# Reshaping a nanobody against a DUF1569 protein

The surface this nanobody covers is a short, mostly helical stretch rich in aromatic and aliphatic side chains. It belongs to a DUF1569 domain-containing protein from Cyclobacteriaceae.

Target sequence: MNKSIFDQNAVEEVISRVAKLNATDNAKWGRMTATEMLAHCNLAHQSILKAPKAEKDGGFKKWVTKLYFIYWMKEFPKGAKGPGRFDMKDKVDISLFEEEKSKYKHIIGKYAKLDQKLSGYHPRFGALSHKEWGVFVWRHADHHLRQFGL

Starting nanobody: EVQLVESGGGLVQPGRSLTLSCAASGFTSSDLLMGWYRQAPGKQRELVAAIFRTNTYYADSVKGRFTISRDNAKNSIYLQMNSLRPEDTALYYCAIIGGRRRYRSGSDYFSYWGQGTQVTVSS

A model of the two together, with the target as the first chain:
């Protein structure tokens, strides 16, 4: 069974891992600073939590892409690129590190106590079920923590 | 020896139901992306439904009428076709969809198709 951010143990793990992040830590791949990575994740999580119910399924190709990344692979590939609207390179000063880190921990905590199921649309994977969103969010968090050696 | 054997086709009146079966042999199909395609005379082959583990996908033209399922103990997939219409008339193929494709010299070619089973919906 794939890990899901909806499990309290998974939330606690992500929070414990991000607690080890320092503002000056360098990414093992990609070009984001630690502060930029936190800002990217915060923006992505806010978008996921606020997303309206998906109105379309996205088609067969996105469905197959979802199967590959969510069900077949155990982790996202290194260097995978996300939507440009969440790209925070050169947009976040290092002085915001503690603020973004605090926000990150707060938002991650929301996944363990949601009062409504997630049902939004992912631009790459199409409509995701609640369970699939749980796996995606876990993998996204795990990917960026691994990006910083955590 | 790898085989996909379809069965369950036939001639039926509009509004009736059929169940197609696809038995796989010579390999374990439980972790493969499999599905049903159909080809009507003079038309291109089109995806009808696909299944990977418990995840299903349906073409818009059959949503709500057709159901794909898998029985791993029998190494088989099925297509339940309800509320059949004349436009569902086609040769239906079971297929492995998500196999790795390599060919030319000594490469693996992972598209497997059965022989097909004819479904004819007519008054």
């Amino acid at each position: 069974m794939n890990k899901s951010i909806f499990d309290q143990n998974a939330v606690e793990e992500v929070i414990s891992r991000v607690a080890k992040l320092n503002a000056t830590d360098n990414a093992k791949w990609g070009r984001m600073t630690a502060t930029e990575m936190l800002a990217h994740c915060n923006l992505a999580h806010q978008s996921i939590l606020k997303a309206p119910k998906a109105e379309k399924d996205g088609g067969f190709k996105k469905w197959v892409t979802k199967l590959y990344f969510i069900y077949w692979m155990k982790e996202f590939p290194k260097g995978a690129k996300g939507p440009g609207r969440f790209d925070m390179k050169d947009k976040v000063d290092i002085s915001l590190f503690e603020e973004e880190k605090s926000k990150y921990k707060h938002i991650i905590g929301k996944y363990a106590k949601l009062d409504q199921k997630l049902s939004g649309y992912h631009p790459r994977f199409g409509a995701l079920s609640h369970k699939e969103w749980g796996v995606f969010v876990w993998r996204h968090a795990d990917h960026h923590l691994r990006q910083f050696g955590l | 020896e790898v085989q996909l054997v379809e069965s369950g086709g036939g001639l039926v009146q509009p509004g009736r139901s059929l169940t197609l079966s696809c038995a796989a042999s010579g390999f374990t199909s439980s972790d493969l992306l499999m599905g049903w395609y159909r080809q009507a005379p003079g038309k291109q082959r089109e995806l009808v439904a696909a299944i990977f583990r418990t995840n299903t996908y349906y073409a818009d033209s059959v949503k709500g009428r057709f159901t794909i399922s898998r029985d791993n103990a029998k190494n088989s997939i099925y297509l339940q076709m309800n509320s059949l219409r004349p436009e569902d008339t086609a040769l239906y193929y079971c297929a492995i969809i998500g196999g790795r494709r390599r060919y030319r010299s000594g490469s693996d070619y992972f598209s497997y198709w059965g022989q097909g089973t004819q479904v004819t919906v007519s008054s």

Every structure and every shift in binding described here is computed rather than measured. Residues are numbered sequentially along each chain, not by an antibody scheme.

At the start, the binder relies mainly on CDR2, its second binding loop, which meets target Gly59, Phe60, Trp63, Leu67 and Tyr71. Binder Leu33 in CDR1 and Leu47 in the framework add contacts with target Trp63 and Phe60, respectively. Each trial makes one change to the working design, meaning the best variant so far, and is compared with it.

## Trial 1: Asn55→Phe

Asn55→Phe, in the binder's CDR2, leaves predicted binding about the same, so the starting sequence remains the working design. Asparagine lies against target Leu67 and Tyr71 and hydrogen-bonds to the latter. Phenylalanine keeps both neighbours without that bond, while binder Arg100 picks up target Trp72. The added nonpolar surface may roughly repay the lost bond.

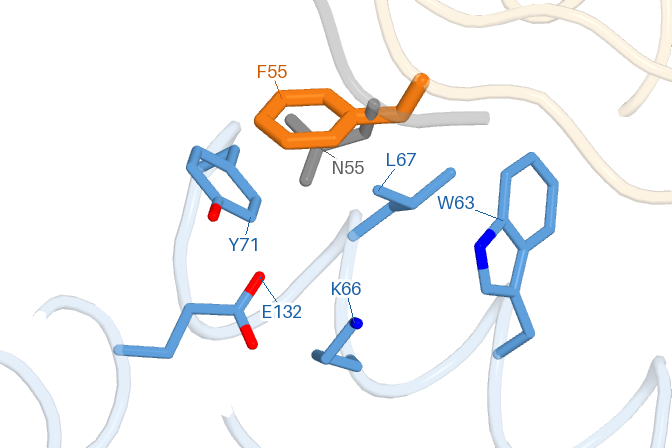
Asn55→Phe, with the old side chain in gray, the new one in orange and target residues, including Leu67 and Tyr71, in blue. In every panel, a dashed line is a polar contact in that particular model; the text counts only contacts that most of the models share.

## Trial 2: Tyr57→Ile

With Tyr57→Ile in CDR2, the nanobody is predicted to bind more weakly, and tyrosine stays. Tyrosine covers target Gly59, Phe60 and Trp63 and forms a hydrogen bond to the Phe60 backbone. Isoleucine reaches the same residues, plus target Asp57, but has neither a flat ring nor a hydroxyl for that bond. Binder Ala50 also loses target Phe60, and binder Asn55 stops packing against target Tyr71, suggesting a poorer fit across the loop.

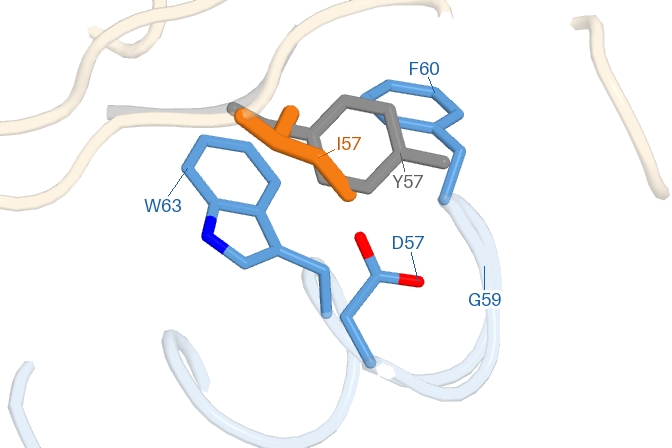
Tyr57→Ile beside target Asp57, Gly59, Phe60 and Trp63.

## Trial 3: Gly98→Arg

Gly98→Arg, in CDR3, gives a variant that is predicted to bind more tightly and becomes the working design. Glycine has no lasting contact with the target, whereas arginine hydrogen-bonds to target Tyr68 and lies against Tyr68 and Trp72. Binder Arg100 and Tyr109 also come to rest on Trp72. Arginine's long chain and flat tip suit aromatic rings, though replacing a flexible glycine may also help simply by steadying the loop.

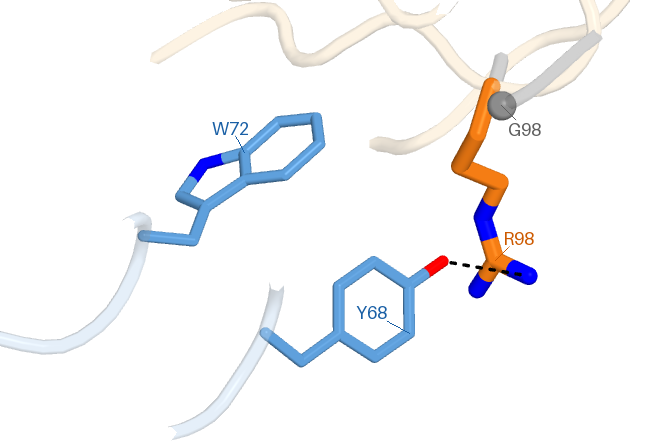
Gly98→Arg with target Tyr68 and Trp72.

## Trial 4: Asn55→Leu

Back in CDR2, the Asn55→Leu variant is predicted to bind more tightly, and the change is carried forward. Leucine stays against target Tyr71 but gives up asparagine's hydrogen bond to it and the contact with target Leu67. Binder Leu33 now meets Leu67, while binder Ile97 leaves target Phe60. A compact nonpolar side chain may suit the Tyr71 ring, but since phenylalanine brought no gain, shape probably matters as well.

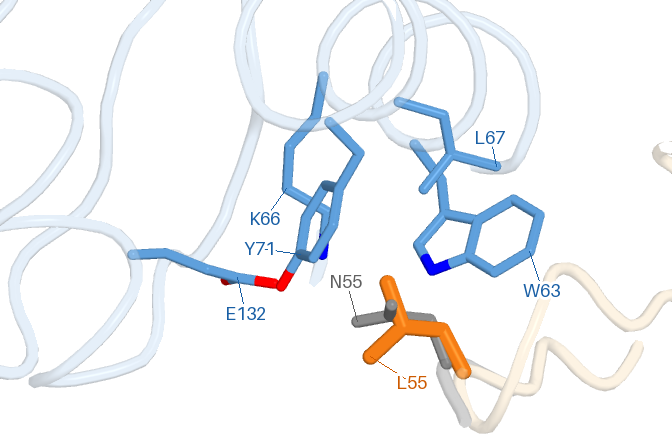
Asn55→Leu near target Trp63, Leu67 and Tyr71.

## Trial 5: Thr56→Trp

One position along CDR2, Thr56→Trp makes no real difference to predicted binding and is not kept. In the working design, threonine only grazes target Trp63, and the much larger tryptophan does no more. Binder Asp31 gains a contact with target Trp72, without evident benefit.

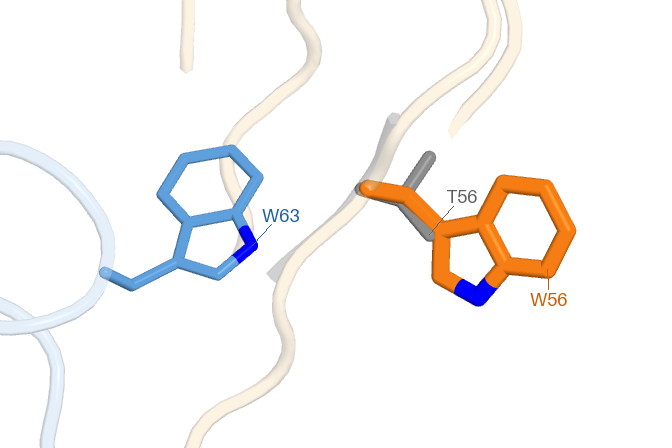
Thr56→Trp and target Trp63.

## Trial 6: Thr56→Leu

The Thr56→Leu variant is predicted to bind about as tightly as the working design, which keeps its threonine. Both side chains merely brush target Trp63, and binder Asp31 again reaches target Trp72. Nonpolar groups generally help when binding buries them, and this position seems to offer little burial.

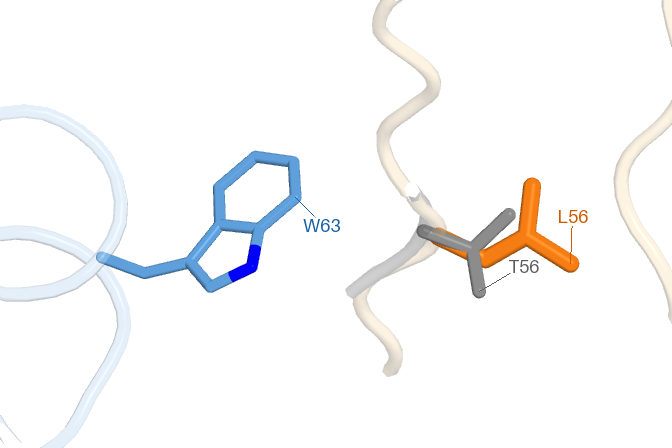
Thr56→Leu shown with target Trp63.

## Trial 7: Tyr57→Arg

Tyr57→Arg yields a nanobody that is predicted to bind more weakly, so the change is dropped. Arginine still lies on target Phe60 and Trp63, but it loses Gly59 and hydrogen-bonds to the backbone of Gly58 instead of Phe60. A salt bridge between binder Lys63 and target Asp57 also disappears. The new bond apparently fails to cover these losses.

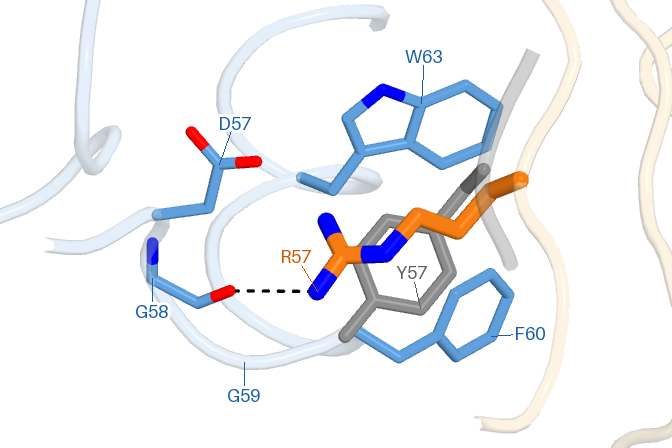
Tyr57→Arg alongside target Asp57, Gly58, Gly59, Phe60 and Trp63.

## Trial 8: Thr56→Phe

Predicted binding holds steady with Thr56→Phe, and threonine remains. Like the residue it replaces, phenylalanine makes only glancing contact with target Trp63, and no other contacts shift. With tryptophan, leucine and phenylalanine all behaving like threonine, this side chain probably sits outside the part of the interface that matters.

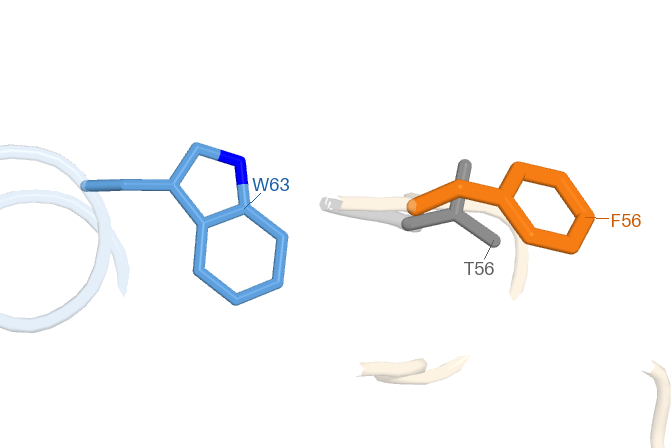
Thr56→Phe near target Trp63.

## Trial 9: Phe52→Leu

After Phe52→Leu in CDR2, the binder is predicted to bind more weakly, and phenylalanine is retained. Its ring spans target Leu67 and Tyr71. Leucine keeps Leu67 and trades Tyr71 for Trp72, which binder Asp31 also touches. Both side chains are hydrophobic, so the loss plausibly comes from giving up a broad, flat ring for a smaller, branched group.

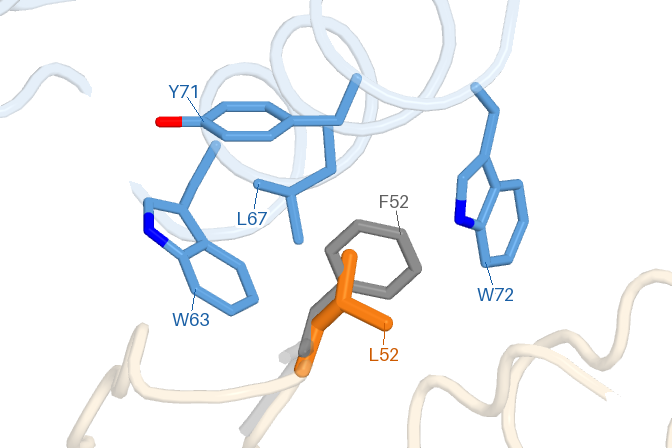
Phe52→Leu among target Trp63, Leu67, Tyr71 and Trp72.

## Trial 10: Arg98→Asp

Arg98→Asp reverses a charge in CDR3 and leaves predicted binding essentially unchanged, so arginine stays. Its hydrogen bond to target Tyr68 and its packing against Tyr68 and Trp72 vanish, and aspartate finds no stable partner. Binder Leu33 also loses target Val64, and binder Asp60 comes near the similarly charged target Asp57.

Binder Arg100 and Tyr103 move onto target Tyr68, however, and may compensate. The result suggests that the gain in trial 3 owes less to arginine's own contacts than to how the loop sits once glycine is gone.

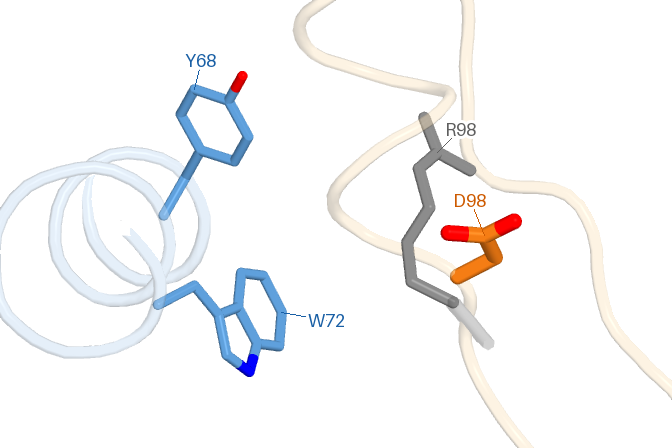
Arg98→Asp with target Tyr68 and Trp72.

## Trial 11: Phe52→Gln

The Phe52→Gln variant is predicted to bind far more weakly and is set aside. Glutamine holds on to target Leu67 but loses Tyr71. Binder Leu55 gains Leu67, while binder Asp60 approaches target Asp57, another negative charge. A polar amide is costly to bury against nonpolar surface, which may explain why glutamine fares worse here than leucine.

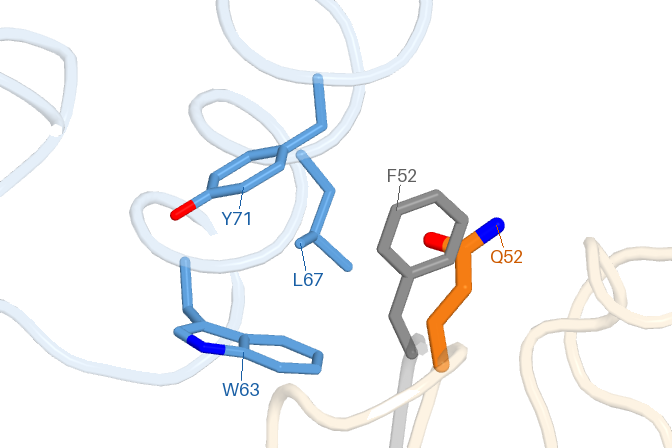
Phe52→Gln beside target Trp63, Leu67 and Tyr71.

## Trial 12: Leu55→His

With Leu55→His, the design is predicted to bind more weakly, and leucine keeps its place. Histidine touches target Leu67 as well as Tyr71, where leucine touches only Tyr71. But binder Leu33 loses Leu67, binder Phe52 loses Tyr71, and binder Asp60 draws close to target Asp57. The more polar ring may be making its contacts at its neighbours' expense.

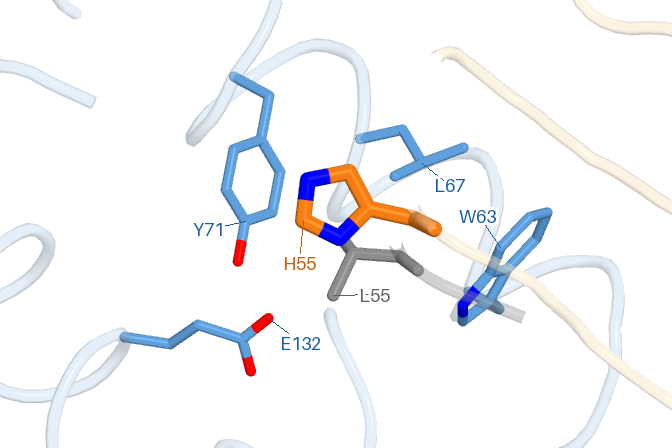
Leu55→His near target Trp63, Leu67 and Tyr71.

## Trial 13: Tyr57→Asp

Tyr57→Asp produces a variant that is predicted to bind far more weakly, and it goes no further. Tyrosine lies across target Gly59, Phe60 and Trp63, but the aspartate variant cannot be placed reliably on the target, so there are no new contacts to compare. A short, charged side chain is probably a poor cover for those rings, and target Asp57 could repel it.

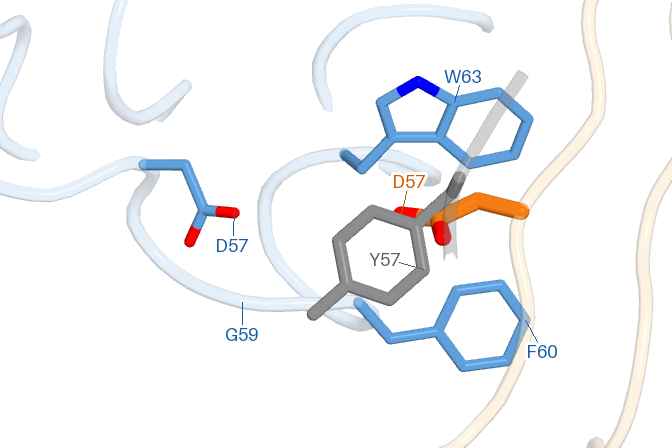
Tyr57→Asp in the binder, shown with target Asp57, Gly59, Phe60 and Trp63.

## Trial 14: Leu55→Ile

Leu55→Ile swaps one isomer for another, and the result is predicted to bind more weakly. Leucine stays, even though isoleucine adds target Trp63 and Leu67 to the Tyr71 contact and binder Ile97 regains target Phe60. The contacts do not explain this outcome. One possibility is that isoleucine, which branches closer to the backbone, fits the loop less comfortably.

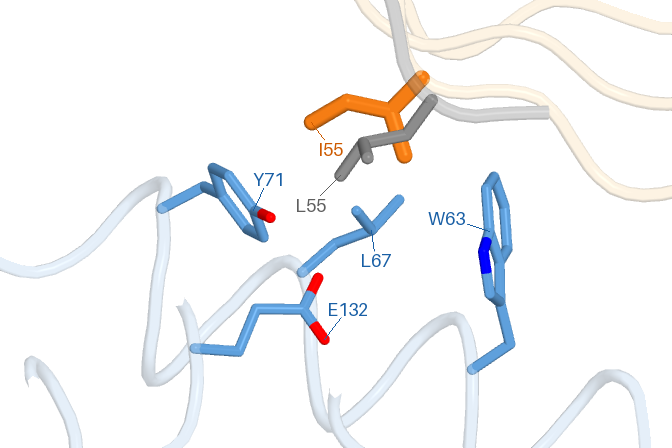
Leu55→Ile with target Trp63, Leu67 and Tyr71.

## Trial 15: Arg100→Trp

With Arg100→Trp in CDR3, the nanobody is predicted to bind more tightly, making this the new working design. Arginine rests on target Trp72 alone, while tryptophan spreads over Val64, Leu67, Tyr68 and Trp72. Its large double ring probably helps by burying nonpolar surface across successive turns of the helix.

The surrounding contacts adjust too. Binder Arg53 gains a hydrogen bond to the backbone of target Tyr71, and binder Leu55 and Ile97 meet target Leu67 and Phe60, respectively. Binder Phe52 lets go of Tyr71.

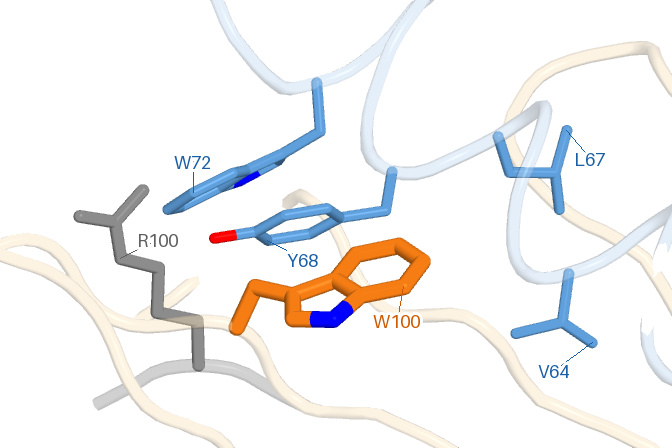
Arg100→Trp alongside target Val64, Leu67, Tyr68 and Trp72.

## Trial 16: Tyr57→Arg

Repeated on the design that carries Trp100, Tyr57→Arg leaves predicted binding about level, and tyrosine is kept. Arginine lacks the hydrogen bond to the target Phe60 backbone, and binder Leu55 loses target Leu67. This time, though, arginine preserves the packing against target Gly59, Phe60 and Trp63 and forms a salt bridge with target Asp57. That may be why it escapes the penalty of trial 7: the effect of a change can depend on the rest of the binder.

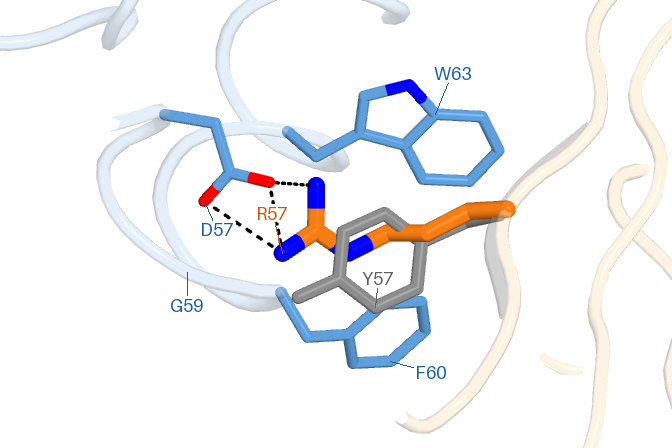
Tyr57→Arg beside target Asp57, Gly59, Phe60 and Trp63.

## Trial 17: Arg102→Tyr

Arg102→Tyr, in CDR3, has little effect on predicted binding and is not adopted. Both side chains lean on target Trp72, but only arginine hydrogen-bonds to its backbone. Either that bond contributes little, or contact between the two rings makes up for it.

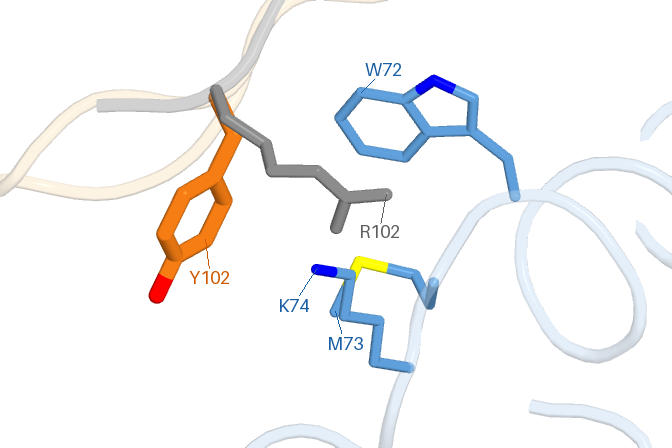
Arg102→Tyr near target Trp72, Met73 and Lys74.

## Trial 18: Ser107→Ile

Further along CDR3, the Ser107→Ile variant is predicted to bind about as tightly as before, so serine remains. Serine hydrogen-bonds to target Tyr68 and touches Trp72. Isoleucine exchanges the bond for wider packing over target Tyr68, Trp72 and Met73, while binder Phe52 and Leu55 lose target Trp72 and Leu67, respectively. The gains and losses appear to cancel.

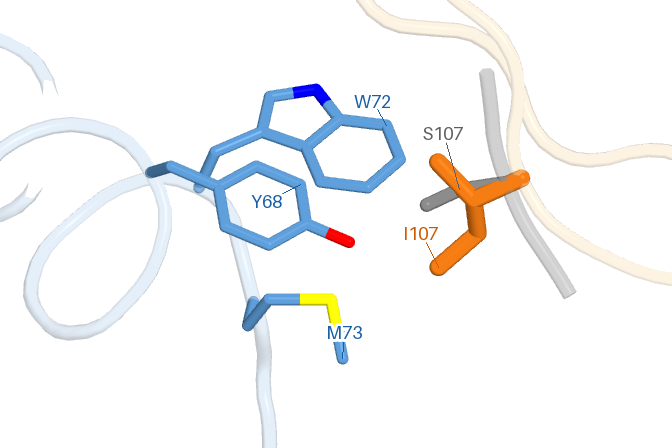
Ser107→Ile with target Tyr68, Trp72 and Met73.

## The final design: Asn55→Leu + Gly98→Arg + Arg100→Trp

The best design of the series carries Asn55→Leu + Gly98→Arg + Arg100→Trp. It is predicted to bind far more tightly than the start, and its interface is modelled with confidence.

Final nanobody: EVQLVESGGGLVQPGRSLTLSCAASGFTSSDLLMGWYRQAPGKQRELVAAIFRTLTYYADSVKGRFTISRDNAKNSIYLQMNSLRPEDTALYYCAIIRGWRRYRSGSDYFSYWGQGTQVTVSS

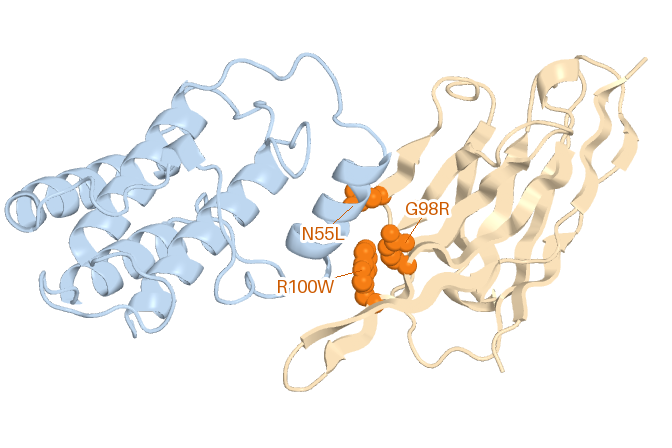
The whole final complex, with the target in pale blue, the binder in pale orange and the side chains that differ from the start as orange spheres.

## What this target wants from a binder

The predictions favor well-fitted aromatic and aliphatic side chains along the target's helical surface from Phe60 to Trp72. Binder Tyr57 covers target Phe60 and Trp63 and adds a hydrogen bond to the backbone. Binder Phe52 and Leu55 gather around target Leu67, and binder Trp100 reaches from target Val64 to Trp72. Binder Leu33, Leu47, Ala50 and Ile97 supply further nonpolar contacts, though no trial tests them.

Among the residues tried, the predictions favor aromatic rings at binder positions 52, 57 and 100, and leucine specifically at 55. At 98, having a side chain may matter more than its charge, since aspartate matches arginine and Arg98 makes no steady target contact in the final model. Extra hydrophobic bulk at 56 or 107 brings no predicted gain, nor does tyrosine at 102.

The changes most worth avoiding are glutamine at binder position 52 and aspartate at 57, which cause the largest predicted losses. Leucine at 52, histidine or isoleucine at 55 and isoleucine at 57 also weaken predicted binding, and arginine at 57 at best breaks even. On this surface, touching more residues is a less reliable guide than the shape and polarity of the side chain that touches them.